The target is the phosphocarrier protein HPr from the Terrabacteria group.

Target sequence: MERTYVLTSETGLHARPATNFVKFIASLPVEVHLIHKNFTADAKSIMAIMSLGLAKGEVFRLRVADEHQAYLDKIEDYMRLNQLIE

Starting minibinder sequence: SEEADRRWIRRALASDKRLLERAVEKAKTGGEAAQAMARKLASRLRGLYIVFLGEPDAEVEALVREVS

Modelled complex:
């Protein structure tokens, strides 16, 4: 199960917002992958997420197992609440 | 709390260190793209230790030298 998003954060997904995002995802009991272009990152890895350097306007996808769609909904709510996406 | 956050970050960066070790090992038999990726990850993890924990990590410094 994948969904596509556009990063709308003015500062992009850098140091502090990236750390908070990873911390939230790490609290979930499921695997989460972030895909940007041809690169797939474990969304629970600060190093991997920071290495992507996503900027405002860049497109990314989030992937979870099909049976874990509810956790993708929770991540989506987190991202909207924290102004990472629309 | 700040102490709980630092403890969590320390554990997360230690996990990233294991991932970096694997990337460095695969770069030994990989092409230029694998080597460039290992260097990028090593540089990033090195910076994260300094920024969030206030000091370099000896194992990460060694990995940076290995892929330099």
């Amino acid at each position: 199960m994948e969904r596509t998003y556009v990063l709308t954060s003015e500062t992009g997904l850098h140091a502090r917002p990236a750390t908070n995002f990873v911390k939230f995802i790490a609290s979930l009991p499921v695997e989460v992958h972030l895909i940007h272009k041809n690169f797939t990152a474990d969304a629970k890895s600060i190093m991997a997420i920071m290495s992507l350097g996503l900027a405002k306007g860049e497109v990314f996808r989030l992937r979870v197992a099909d049976e874990h769609q509810a956790y993708l909904d929770k991540i989506e709510d987190y991202m909207r609440l924290n102004q990472l996406i629309e | 709390s700040e102490e709980a956050d630092r403890r969590w970050i320390r554990r997360a960066l230690a996990s990233d260190k294991r991932l970096l070790e694997r990337a460095v090992e695969k770069a030994k038999t990989g092409g230029e793209a694998a080597q460039a990726m290992a260097r990028k990850l090593a540089s990033r993890l090195r910076g994260l230790y300094i920024v969030f924990l206030g000091e370099p990590d000896a194992e990460v410094e060694a990995l940076v030298r290995e892929v330099s």

All structures and binding effects here are model predictions, so experiments might show something different.

With L19R, binding is expected to increase greatly relative to the starting design. On the binder's first helix, L19 rests against target M47, whereas the arginine forms a salt bridge with target D42 and lies along target S45. Binder R44 also picks up a contact with target M47. In this background, the gain plausibly comes from a long, positive side chain reaching an acid that leucine cannot pair with. This mutant becomes the incumbent, the best design so far and the base for further mutations.

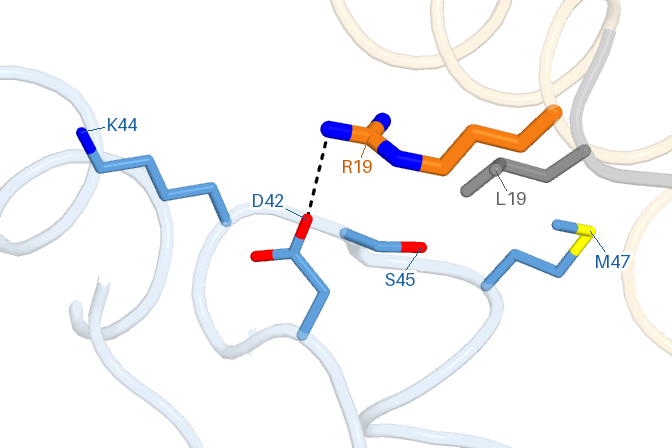
L19R beside target D42, K44, S45 and M47, with the old side chain gray, the new one orange and target residues blue. Throughout, dashed lines are the polar contacts of just the one model drawn; the text follows the consensus of the predictions, so the two can differ.

The predicted effect of K40S+R44Y on binding is negative. On the binder's second helix, K40 leans on target S51, while the short serine finds no stable partner. Tyrosine at 44 keeps the arginine's contacts with target M50 and S51 but loses M47. Either loss could explain the decline, and the incumbent stays.

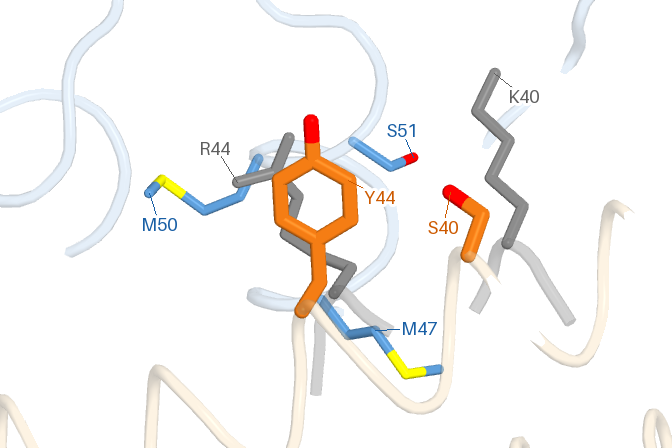
K40S and R44Y with target M47, M50 and S51.

The model says D5N+L41F severely weakens the interface. In the incumbent, binder D5 pairs with target K23 and binder L41 sits against target M47. The mutant cannot be placed reliably on the target, so its contacts are unknown. Asparagine removes a charge and phenylalanine adds a rigid ring that may crowd the methionine, but their effects cannot be separated. Neither is kept.

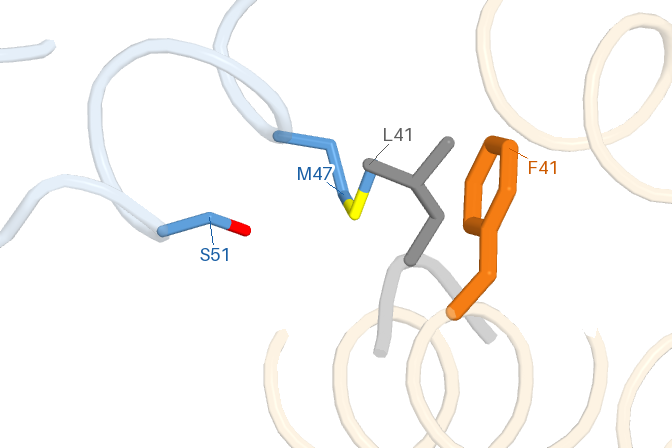
L41F with target M47 and S51.

According to the prediction, the L20K mutant binds far worse than the incumbent. L20, on the first helix, is one of the binder leucines gathered around target M47, and with lysine there no dependable bound arrangement emerges. A likely reason is the cost of bringing a charged amine into a greasy pocket. The leucine stays.

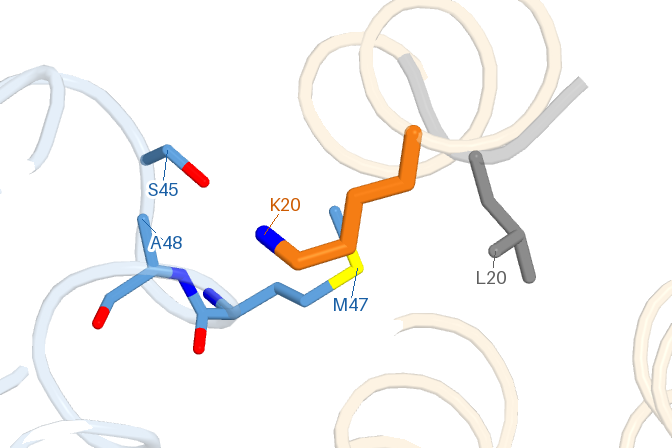
L20K laid onto the earlier design's pose, with target S45, M47 and A48.

Introduced into the binder, D5E+F52L improves the computed affinity. Binder D5 forms a salt bridge with target K23, while the longer glutamate reaches target R16. On the second helix, F52 lies against target T19 and M50, whereas leucine only grazes target A15, R16 and T19. Elsewhere, binder I9 gains target T19 and binder R44 loses target M47. The benefit could come from the acid's reach or from the helices settling around a smaller residue. Both mutations enter the incumbent.

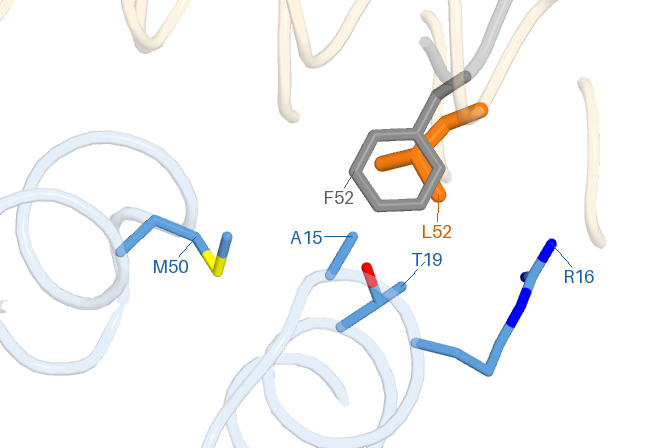
F52L with target A15, R16, T19 and M50.

For L41Q, the prediction is that binding worsens sharply. The leucine's contact with target M47 gives way to a complex too uncertain to interpret. Glutamine is roughly as large as leucine but polar, which suggests that this second-helix site needs a nonpolar surface. The incumbent is unchanged.

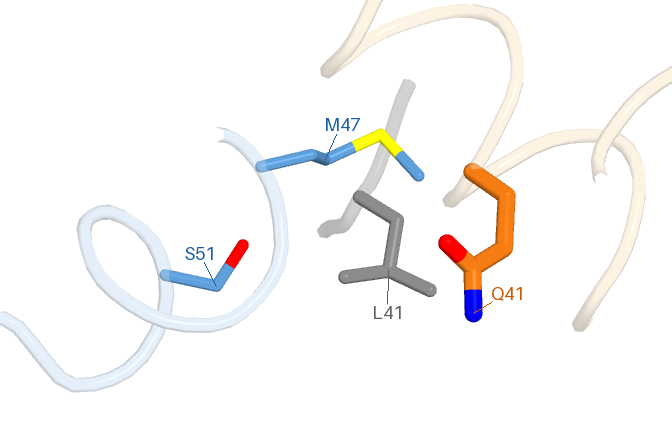
L41Q with target M47 and S51.

Once A14G is made, binding is expected to fall far below the incumbent's. Neither residue at this first-helix position holds a contact with the target, yet the interface shifts. Binder A12 and L13 meet target I46, binder D16 and R19 stop packing against target S45, and binder L20 leaves target M47. Glycine favors helices much less than alanine does, so the damage may come indirectly, through a looser helix. Alanine is retained.

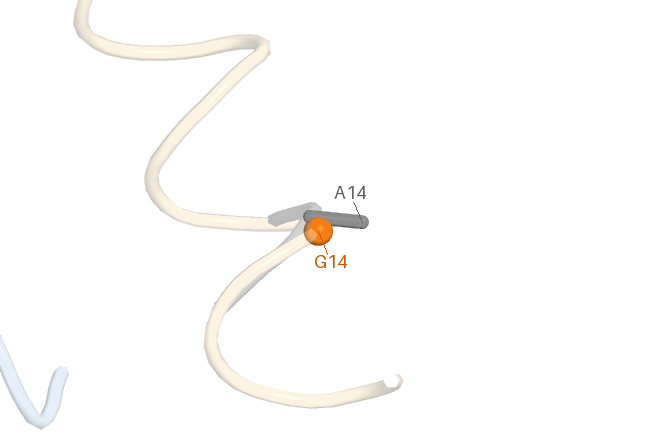
A14G, with no target residue close enough to be drawn.

The modelled effect of W8V+L48F is strongly negative. Binder W8 covers target V22, K23 and I46, while binder L48, on the other helix, fits against target I46, M47 and M50. No trustworthy placement is found for the mutant. Valine may leave a gap and phenylalanine may fit poorly, but this pair alone cannot apportion the loss. Both are dropped.

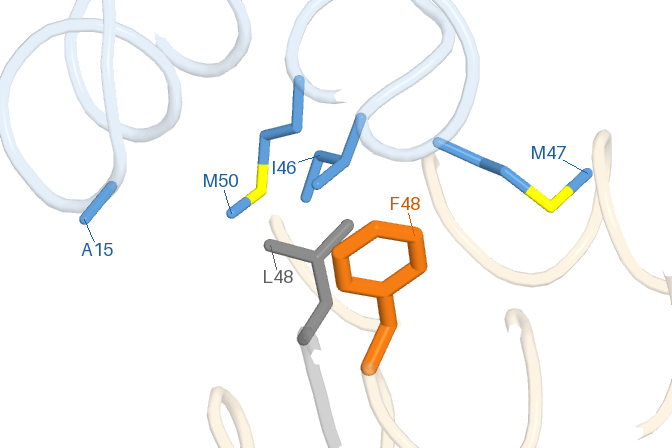
L48F with target A15, I46, M47 and M50.

The model says R44I greatly strengthens the interface. In the incumbent, binder R44 touches only target M50. Isoleucine spans target M47, M50 and S51, and nearby binder L48 gains target A15. A compact, branched hydrocarbon probably suits this methionine-rich surface better than a flexible, charged arginine or the large tyrosine tried alongside K40S. The incumbent now carries D5E+L19R+R44I+F52L.

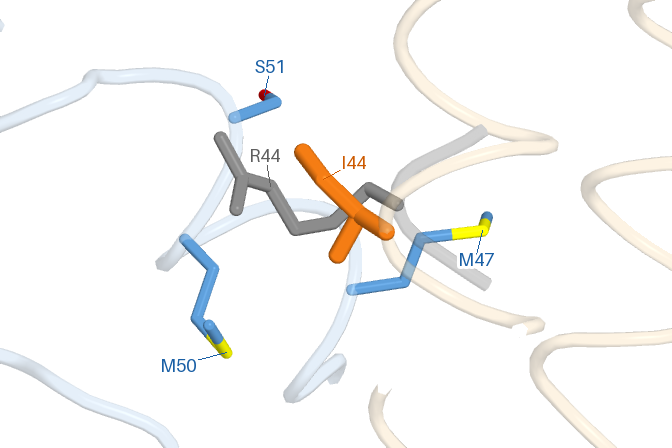
R44I with target M47, M50 and S51.

With L48F on its own, the binder is predicted to bind far worse than the incumbent. The ring keeps the leucine's contacts with target A15, I46 and M50 but loses M47, while binder W8 gains a contact with target I46. Both side chains are hydrophobic, so shape is the likelier problem, and it may also have contributed in W8V+L48F. L48 stays.

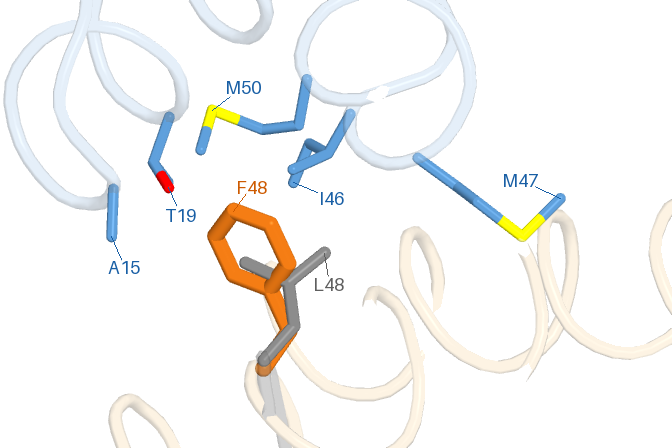
L48F with target A15, T19, I46, M47 and M50.

The reversion R19L leaves the predicted affinity about the same. The salt bridge to target D42 disappears, leucine only brushes target S45 and M47, and binder D16 loses its packing against target S45. The contacts do not explain why a swap that matters so much in the starting design is neutral here. Perhaps the mutations adopted since make the bridge dispensable. The incumbent keeps R19.

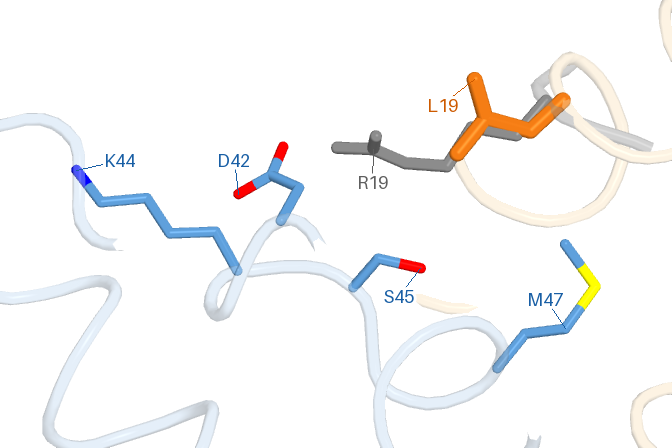
R19L with target D42, K44, S45 and M47.

In the case of L41I+L48M, computed binding worsens greatly. Both binder leucines touch target M47, and L48 also meets target A15, I46 and M50. The mutant's position is too uncertain to assign new contacts. These swaps look conservative, but isoleucine branches closer to the backbone and methionine is longer and more flexible, so at least one site seems sensitive to shape. Neither is adopted.

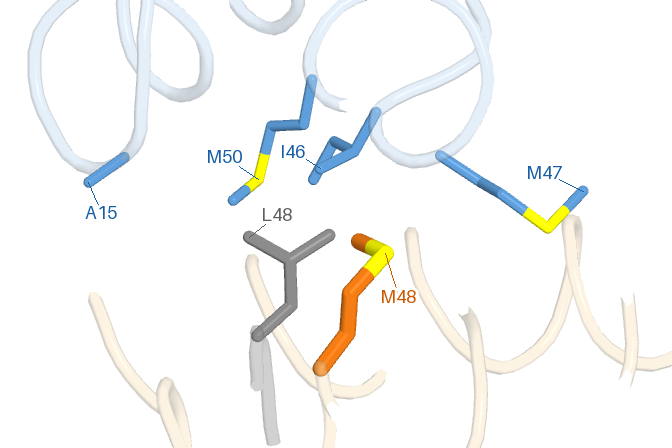
L48M with target A15, I46, M47 and M50.

With E5H+R19N, binding is expected to stay about level with the incumbent. Binder E5, which by now bridges both target R16 and K23, becomes a histidine that hydrogen-bonds to K23 and rests against it. Asparagine at 19 gives up target D42 and S45 and just skims M47. Binder W8 gains target I46 and the backbone of binder V51 hydrogen-bonds to target R16, while binder D16 packs less against target S45. The new contacts may offset the lost salt bridges, and the incumbent stands.

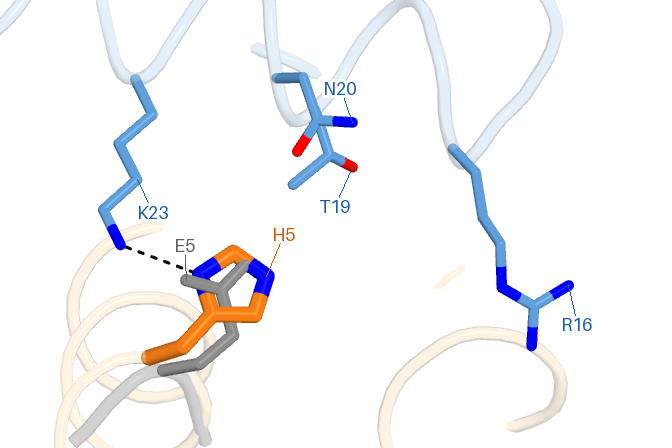
E5H with target R16, T19, N20 and K23.

The effect of W8A on predicted binding is strongly negative. The tryptophan reaches from the first helix across target V22 and K23, while alanine makes no lasting contact. The broad indole presumably buries the valine and the hydrocarbon stem of the lysine, which a methyl group cannot do. W8 is kept.

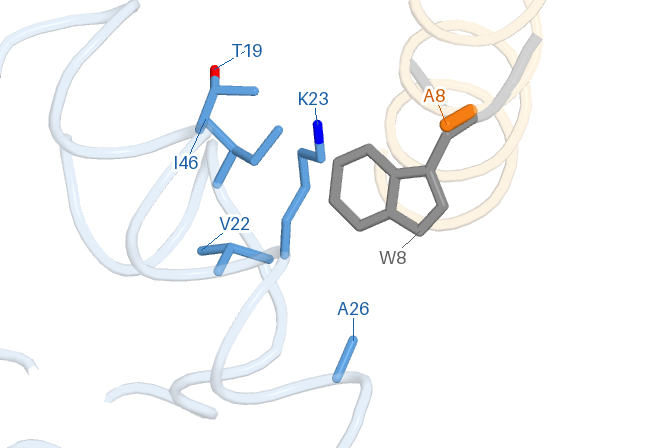
W8A with target T19, V22, K23, A26 and I46.

The model says I44V leaves the interface about as strong as before. Valine touches target M47, M50 and S51 just as isoleucine does, suggesting that a compact, branched, nonpolar side chain is enough and the extra carbon adds little. The incumbent retains I44.

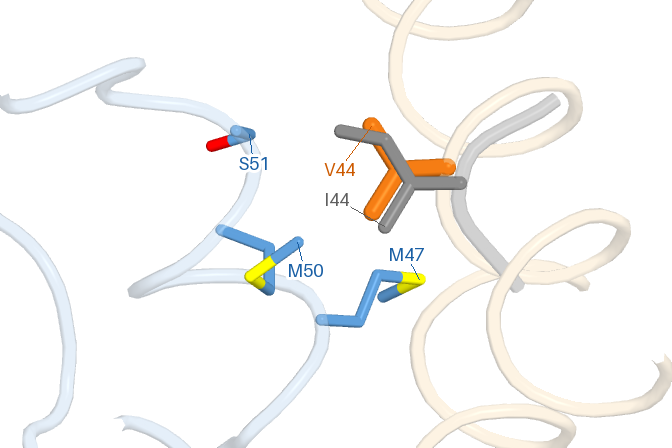
I44V with target M47, M50 and S51.

According to the prediction, the D16G mutant binds far worse than the incumbent. From the first helix, D16 hydrogen-bonds to target S45 and to the backbone of target I46 and M47. That is the start of a target helix, where exposed backbone NH groups welcome a negative charge. Glycine keeps only a faint contact with target M47. Binder R19 also loses target D42 and S45, and binder L20 loses target M47. New contacts from binder V51 to target A15 and binder L52 to target T19 apparently cannot compensate, and the mutation is dropped.

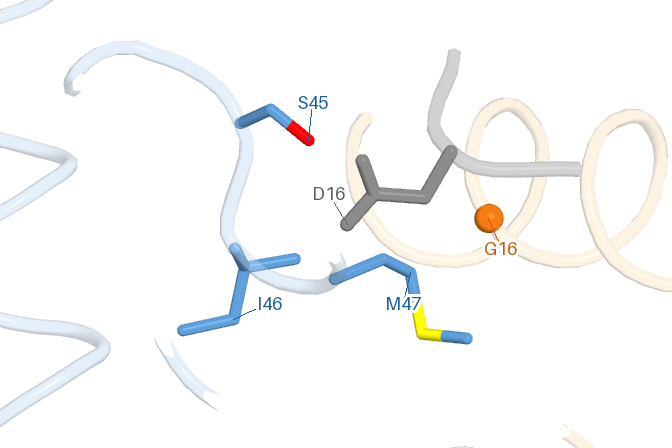
D16G with target S45, I46 and M47.

Placed at the same position, D16S lowers the modelled affinity. Serine rests against target M47 but makes none of the aspartate's hydrogen bonds. Binder R19 loses target S45 and binder L20 loses target M47, while binder V51 gains target A15. Since serine also falls short, glycine's flexibility is probably not the whole story, and the carboxylate itself seems to matter. D16 stays.

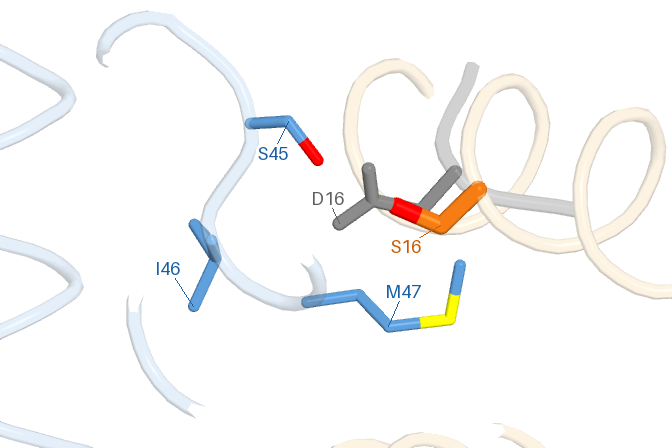
D16S with target S45, I46 and M47.

As for E5Q, predicted binding holds. The glutamate's salt bridges with target R16 and K23 give way to a hydrogen bond and packing with K23, and binder D16 loses its packing against target S45. As with histidine, a neutral polar partner for the lysine seems sufficient in this background. The incumbent keeps E5.

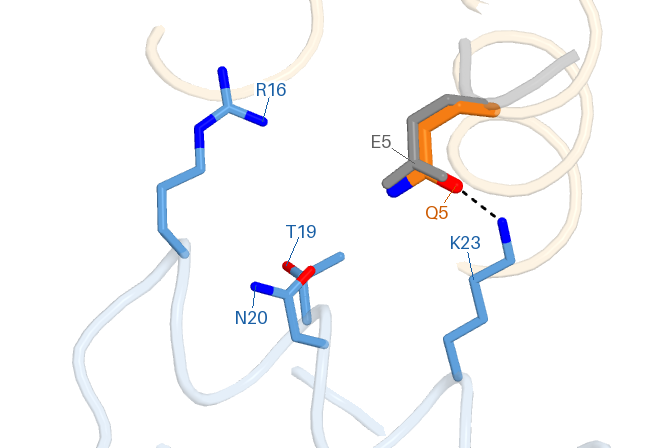
E5Q with target R16, T19, N20 and K23.

The best design overall is D5E+L19R+R44I+F52L, which has a confidently modelled interface and is predicted to bind far better than the start.

Final sequence: SEEAERRWIRRALASDKRRLERAVEKAKTGGEAAQAMARKLASILRGLYIVLLGEPDAEVEALVREVS

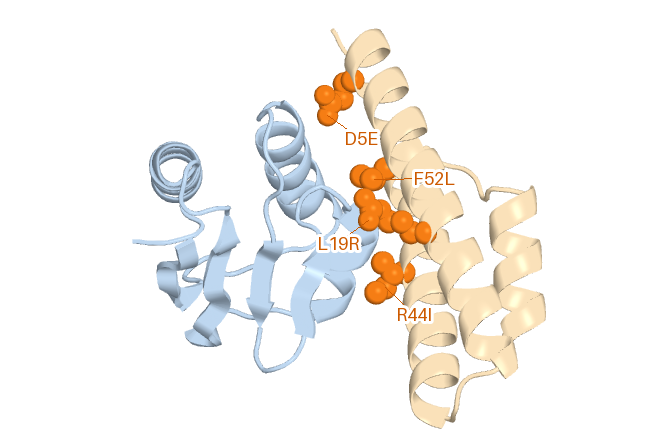
The whole final complex, with the target pale blue, the binder pale orange and side chains that differ from the start as orange spheres.

Against this target, the predictions favor a close-fitting aliphatic surface around target M47 and M50, supplied by binder L20, L41, L45 and L48 with isoleucine or valine at 44. They also favor aspartate at binder position 16 to cap the target helix beside S45, tryptophan at 8 to cover target V22 and K23, and a helix-friendly alanine at 14.

The salt bridges look more negotiable. Arginine at binder position 19 helps greatly in the starting design but is replaceable in the final one, and position 5 accepts glutamate, glutamine or, alongside R19N, histidine. Leucine at 52 is supported only together with D5E. In the binder, the predictions argue against charged or polar residues at 20 and 41, phenylalanine at 48, glycine at 14, and cutting back the side chains at 8 and 16.